The target was stonustoxin subunit alpha-like, from Eupercaria.

Target sequence: MASEKKASPFAGKPFTPGEIYDVKKEELTKIAEDLTMDPDTVNNQLTLSQGNKKATNGAWQKYPPRPERFVVHPEVFAKESLKGIHYWEVEWSDTPKESVYVGVAYGSIDRKSGGSCTEFGNNSKSWVFGQTAEPTSEPRLRAYYNGKVWEGPFPSGGCKVVGVLLDWHSSTLSFYKISGTERVALYRFQTKFTEPVYPCFWVGKSGNYVDLRPVS

Starting minibinder sequence: RSFFSPEEDGMDPVDNAELITETFLAYGAITPEQARRGVAELRANPEIIREQLKDLSDLLRFLREQ

All structures and outcomes described here were computed, and none was measured experimentally.

## Step 1: Asp9Val and Lys54Asp

The binder loop substitutions Asp9Val and Lys54Asp were together predicted to improve binding. Asp9 had grazed target Gly58 and Ala59, whereas Val9 formed a backbone-to-backbone hydrogen bond with target Lys205. Position 54 made no lasting contact in either form. The binder shifted, separating its Leu56 from target Val72 and breaking the hydrogen bond from its Glu8 to target Ser206. Neither substitution could be credited alone, and both entered the parent sequence, the best design so far.

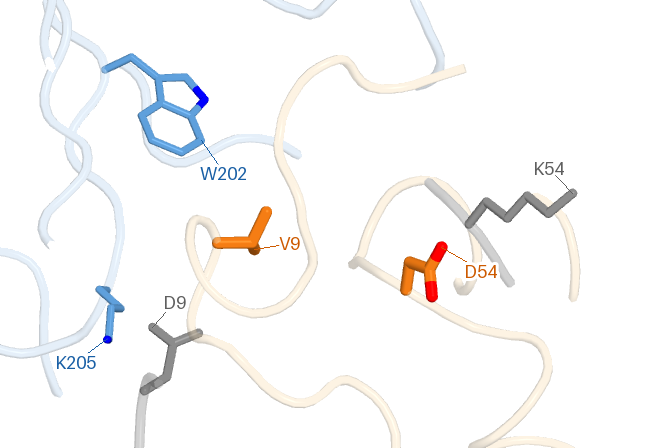
Asp9Val and Lys54Asp with target Trp202 and Lys205, the old binder overlaid on the new pose (old side chains gray, new orange, target residues blue). Here and below, any dashes link polar atoms that lie close in one sampled model; the discussion ignores those that don't recur across predictions.

## Step 2: Glu8Met

Glu8Met was disfavored by the calculation. In the binder loop, Glu8 had hydrogen-bonded to target Ser99 and, through its backbone, to Lys205. Methionine instead rested against target Lys205 and Ser206 in a shifted pose. Losing the polar contacts apparently outweighed any relief of repulsion from nearby target Glu134.

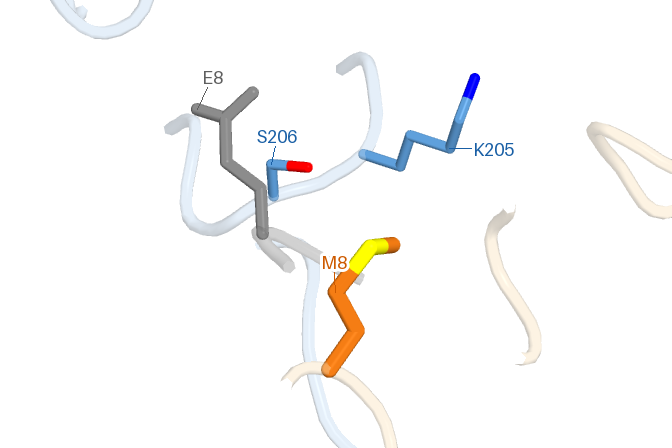
Glu8Met with target Lys205 and Ser206, the old binder overlaid on the new pose.

## Step 3: Glu8Asp and Phe24Glu

Combining Glu8Asp with Phe24Glu was predicted to impair binding severely, and no reliable pose emerged. Phe24, in the binder's first helix, had lain against target Val71, a nonpolar partner ill suited to a carboxylate. Shortening Glu8 may also have put target Ser99 out of reach.

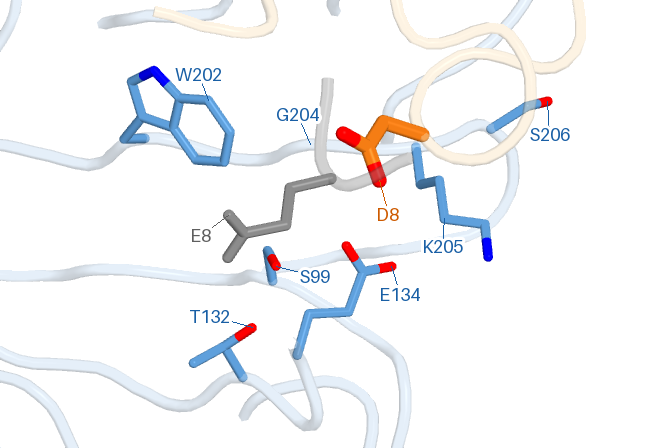
Glu8Asp overlaid on the parent pose, with target residues including Ser99, Glu134 and Lys205.

## Step 4: Leu19Glu and Ser57Ala

The variant carrying Leu19Glu and Ser57Ala was predicted to bind more weakly. In the first helix, Glu19 kept leucine's contact with target Trp60 and added a salt bridge to Lys62. In the fourth, Ala57 lost serine's hydrogen bond to the backbone of target Gly115. That loss, or the cost of placing a charge beside tryptophan, may have outweighed the salt bridge.

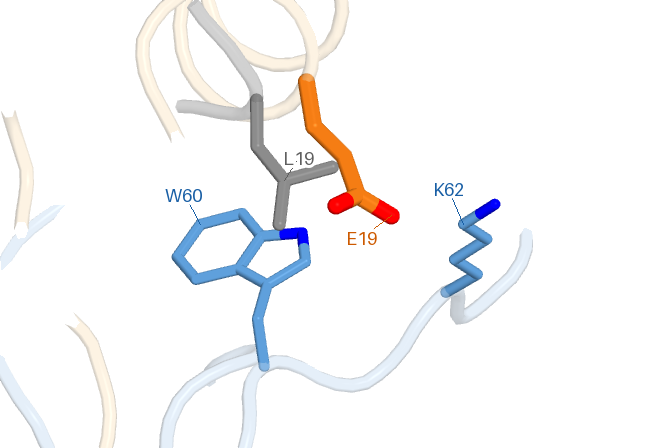
Leu19Glu with target Trp60 and Lys62.

## Step 5: Ile20Glu and Leu60Glu

Ile20Glu with Leu60Glu was strongly disfavored by the calculation, which could not place the binder with confidence. Binder Ile20 had leaned on target Trp60, while binder Leu60 had lightly brushed target Val72 and Lys112 through Gly114. Charge was probably poorly tolerated near these nonpolar side chains, although the two effects were not separated.

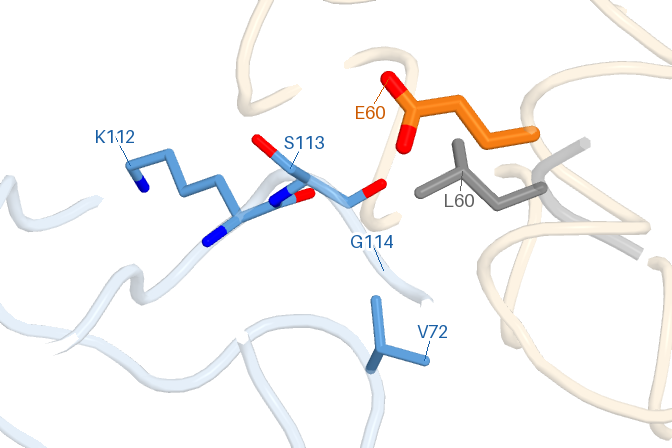
Leu60Glu overlaid on the parent pose, with target Val72, Lys112, Ser113 and Gly114.

## Step 6: Glu7Ile

Glu7Ile was predicted to be harmful. The loop glutamate had only skimmed target Lys205, and isoleucine found no stable partner. The pose shifted, returning binder Leu56 to target Val72, but these contacts did not explain the decline.

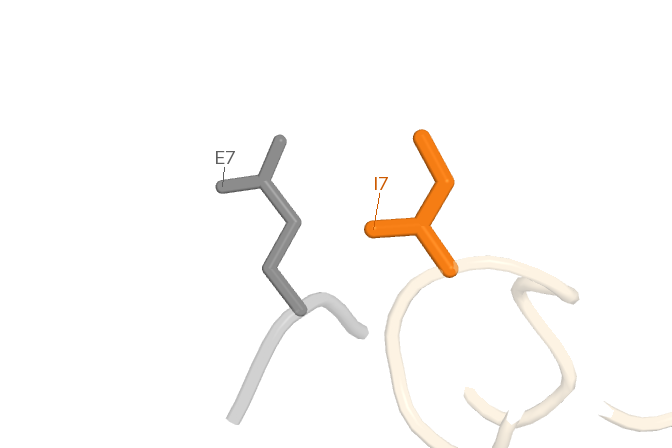
Glu7Ile, the old binder overlaid on the new pose, with no target residue near enough to draw.

## Step 7: Ser2Arg and Glu7Ala

Ser2Arg and Glu7Ala were predicted to be harmless but brought no gain, so the parent sequence was retained. Arg2 lost serine's hydrogen bond to target Glu119, Ala7 stayed peripheral, and binder Leu19 slipped off target Trp60. The lost contacts seemed dispensable in this pose.

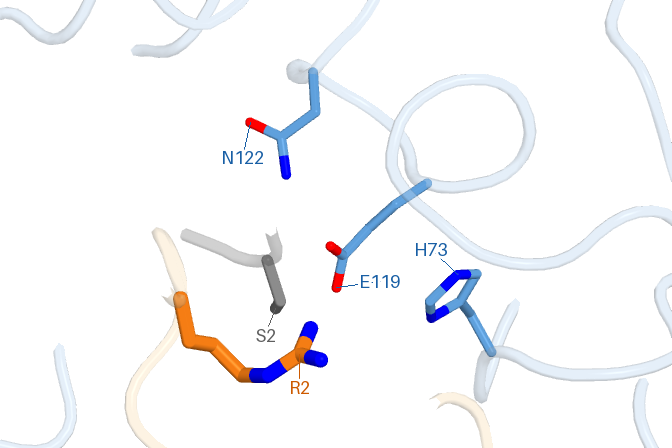
Ser2Arg with target His73, Glu119 and Asn122.

## Step 8: Val9Ser and Leu56Pro

With Val9Ser and Leu56Pro, the design was predicted to bind much more tightly. Ser9 gave up the backbone hydrogen bond to target Lys205. Pro56, in the fourth helix, kept leucine's contact with target Trp60 and also reached Gln45. As the pose shifted, binder Phe3 settled onto those same residues and binder Arg1 made a backbone hydrogen bond to target Lys205. The compact proline ring may have made room for Phe3, though neither substitution was tested alone. Both passed into the parent sequence.

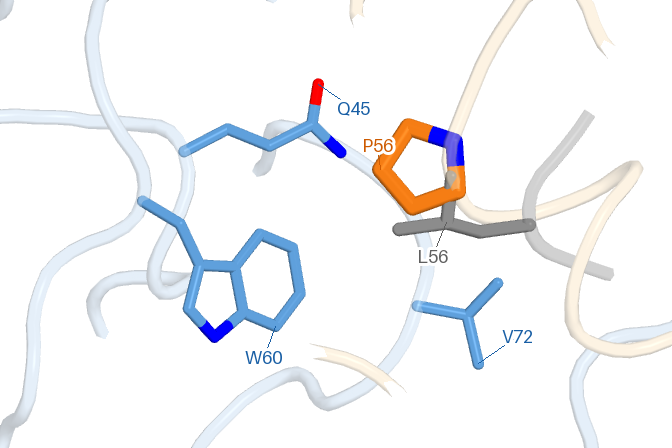
Leu56Pro with target Gln45, Trp60 and Val72.

## Step 9: Phe3His and Leu19Glu

Phe3His with Leu19Glu was predicted to impair binding. Phe3 had nestled against target Gln45, Trp60 and Lys205, which the smaller, more polar histidine scarcely reached. Glu19 again paired with target Lys62 but left Trp60, and binder Tyr27 lost its hydrogen bond to target Arg69. Poorer coverage of the tryptophan was a plausible cause.

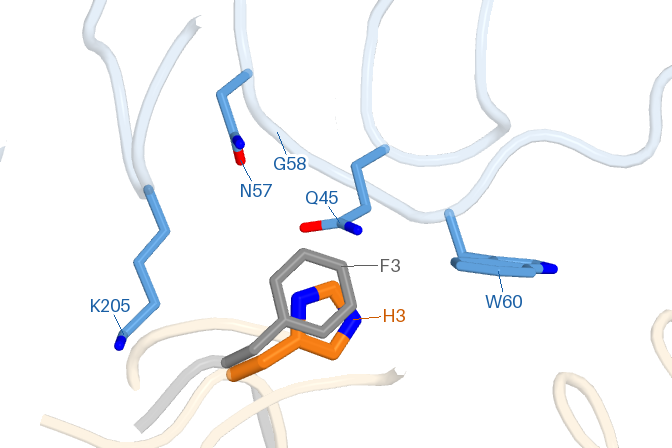
Phe3His with target residues including Gln45, Trp60 and Lys205.

## Step 10: Ser57Ala

Alone, Ser57Ala was predicted to be neutral and was not carried forward. Both side chains made only glancing contact with target Val72 and His73, and binder Glu8 lost some contact with target Ser206 at no evident cost. This cast suspicion on Leu19Glu in step 4, although Ser57 had then made a hydrogen bond that it now lacked.

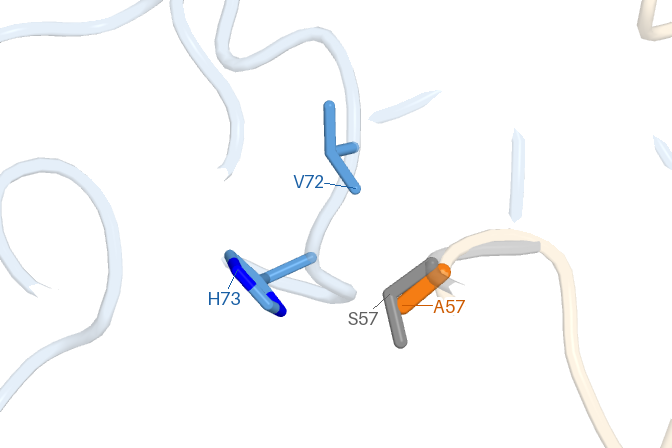
Ser57Ala with target Val72 and His73.

## Step 11: Leu60Tyr and Arg64Gly

The calculation disfavored Leu60Tyr with Arg64Gly, both in the binder's fourth helix. Tyrosine preserved the contact with target Val72 and extended to Ser113 and Gly114, hydrogen-bonding to the latter's backbone. Glycine, however, removed arginine's hydrogen bond to the backbone of target Ser113 and may have loosened the helix. A salt bridge between binder Asp54 and target Lys205 also disappeared.

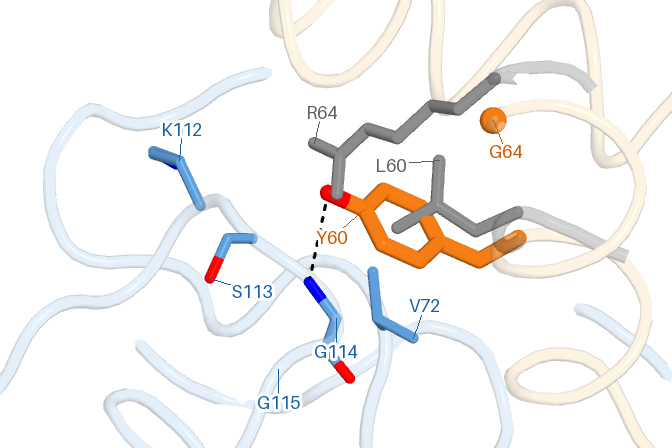
Leu60Tyr and Arg64Gly with target Val72 and Lys112 through Gly115.

## Step 12: Ser2Trp and Pro56Thr

Ser2Trp and Pro56Thr were jointly predicted to be harmful. Ser2 had been marginal, and tryptophan found no steady contact. Thr56 stayed on target Trp60 and hydrogen-bonded to the Val72 backbone, but left Gln45. Binder Phe3 came off target Trp60 and binder Asp54 lost its salt bridge, consistent with proline organizing the surrounding contacts.

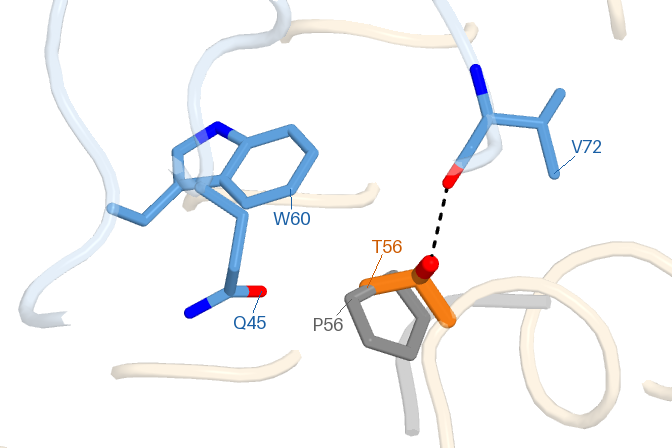
Pro56Thr with target Gln45, Trp60 and Val72.

## Step 13: Phe3Pro and Tyr27Asn

The design bearing Phe3Pro and Tyr27Asn was predicted to bind more weakly. Pro3 retained only a faint contact with target Lys205. In the first helix, Asn27 still met target Pro65 and Val71, but traded tyrosine's packing and hydrogen bond with Arg69 for a hydrogen bond to Lys112. Removing either aromatic ring could have been responsible.

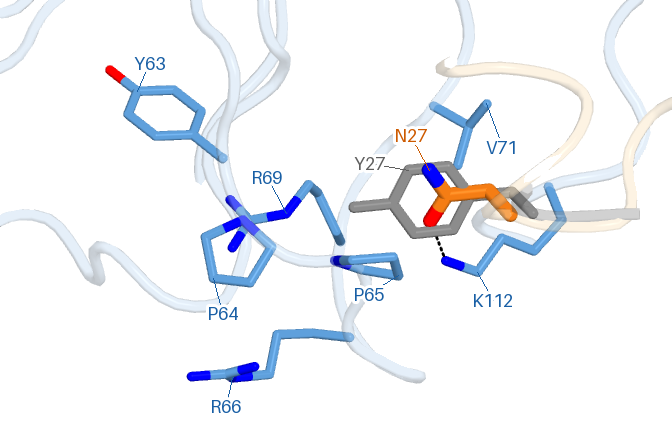
Tyr27Asn with target residues including Pro65, Arg69, Val71 and Lys112.

## Step 14: Phe24Pro

Phe24Pro was predicted to be very harmful, leaving no dependable pose. The phenyl ring had covered target Val71 and Val72. Proline lacks both that reach and a backbone amide hydrogen, so it probably sacrificed packing and distorted the first helix.

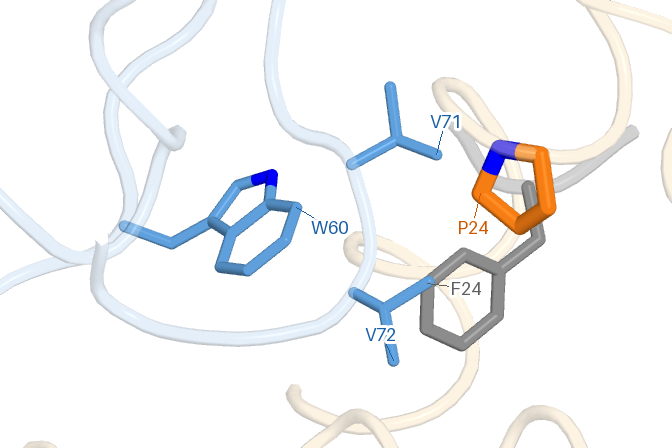
Phe24Pro with target Trp60, Val71 and Val72.

## Step 15: Ile20Val

Ile20Val was favored by the calculation and joined the parent sequence. Valine sat against target Trp60 as isoleucine had, while binder Asp55 gained a salt bridge to target Lys205. The shorter side chain may have let the binder settle better while keeping the contact nonpolar.

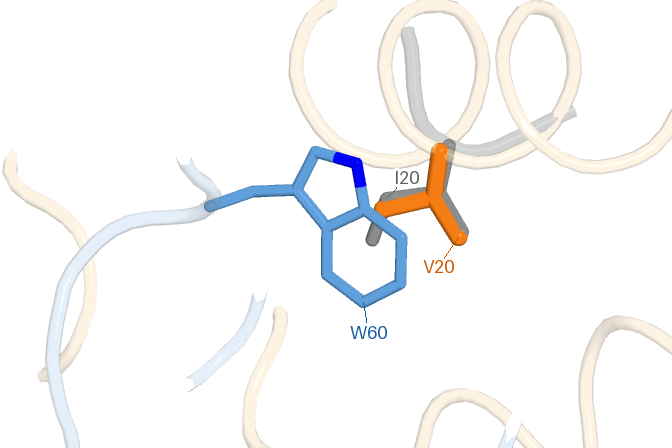
Ile20Val with target Trp60.

## Step 16: Leu19Phe and Asp54Phe

Together, Leu19Phe and Asp54Phe were predicted to impair binding. Phe19 contacted target Trp60 and Lys62 like leucine, but Phe54 could not keep the salt bridge to target Lys205. Binder Tyr27 also exchanged its hydrogen bonds to target Arg66 and Arg69 for contact with Asn44. Either the lost charge or the added bulk may have been at fault.

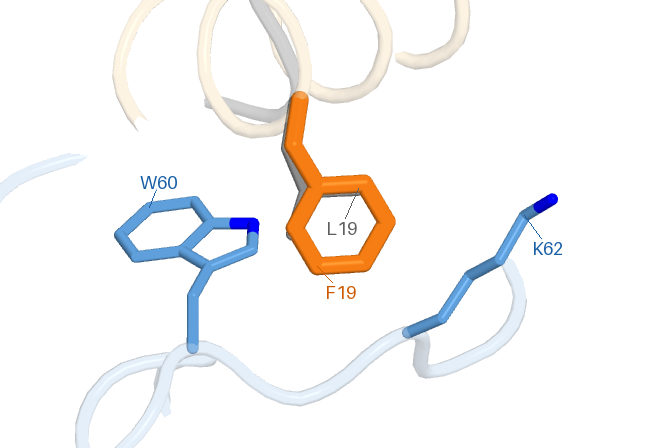
Leu19Phe with target Trp60 and Lys62.

## Step 17: Glu8Phe and Tyr27Asn

Glu8Phe with Tyr27Asn was disfavored by the calculation. Phe8 lay against target Gly58, Lys205 and Ser206 but lacked glutamate's hydrogen bonds to Ser206. Asn27 again bonded to target Lys112, giving up Arg69 and the Arg66 backbone, and binder Asp54 lost its salt bridge. The new contacts apparently did not compensate.

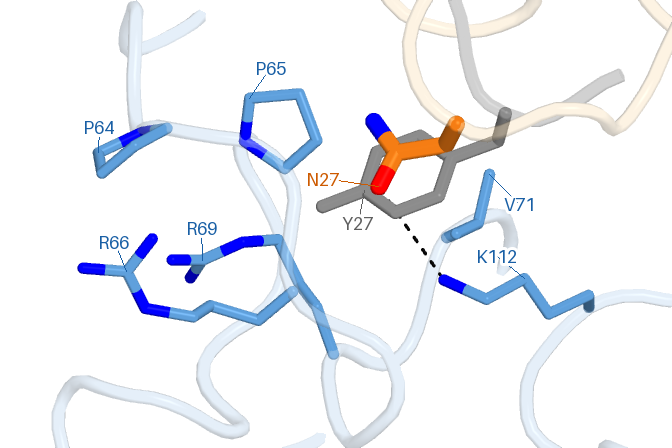
Tyr27Asn with target residues including Pro65, Arg66, Arg69 and Lys112.

## Interface preferences

The best design overall was that of step 15. It differed from the start by Asp9Ser, Ile20Val, Lys54Asp and Leu56Pro, and was predicted to bind much more tightly, with a confidently modelled interface.

Final sequence: RSFFSPEESGMDPVDNAELVTETFLAYGAITPEQARRGVAELRANPEIIREQLDDPSDLLRFLREQ

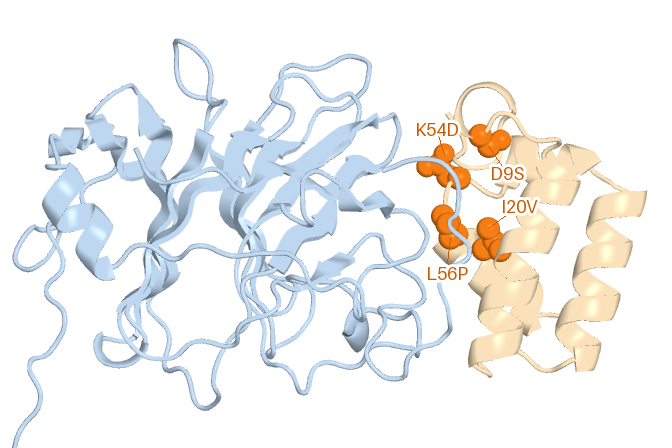
The final complex, with the target pale blue, the binder pale orange and side chains that differ from the start as orange spheres.

The predictions favored surrounding target Trp60 with nonpolar binder side chains: aromatic Phe3, aliphatic Leu19, and compact Val20 and Pro56, supported by a hydrogen bond from Thr23, which was never varied. They also favored aromatic residues further along the first helix, with Phe24 over target Val71 and Val72, and Tyr27 spanning target Pro65, Arg69 and Val71. Around this core, binder Asp54 and Asp55 paired with target Lys205, Glu8 hydrogen-bonded to target Ser206, Leu60 met target Val72, and Arg64 reached the backbone of target Ser113.

The calculation disfavored variants that placed glutamate at nonpolar contacts, put proline at binder position 24, removed the rings at positions 3 and 27, or made positions 8 and 54 hydrophobic. Many of these preferences rested on paired substitutions and remained tentative, but a new salt bridge or hydrogen bond repeatedly failed to make up for the contacts lost alongside it.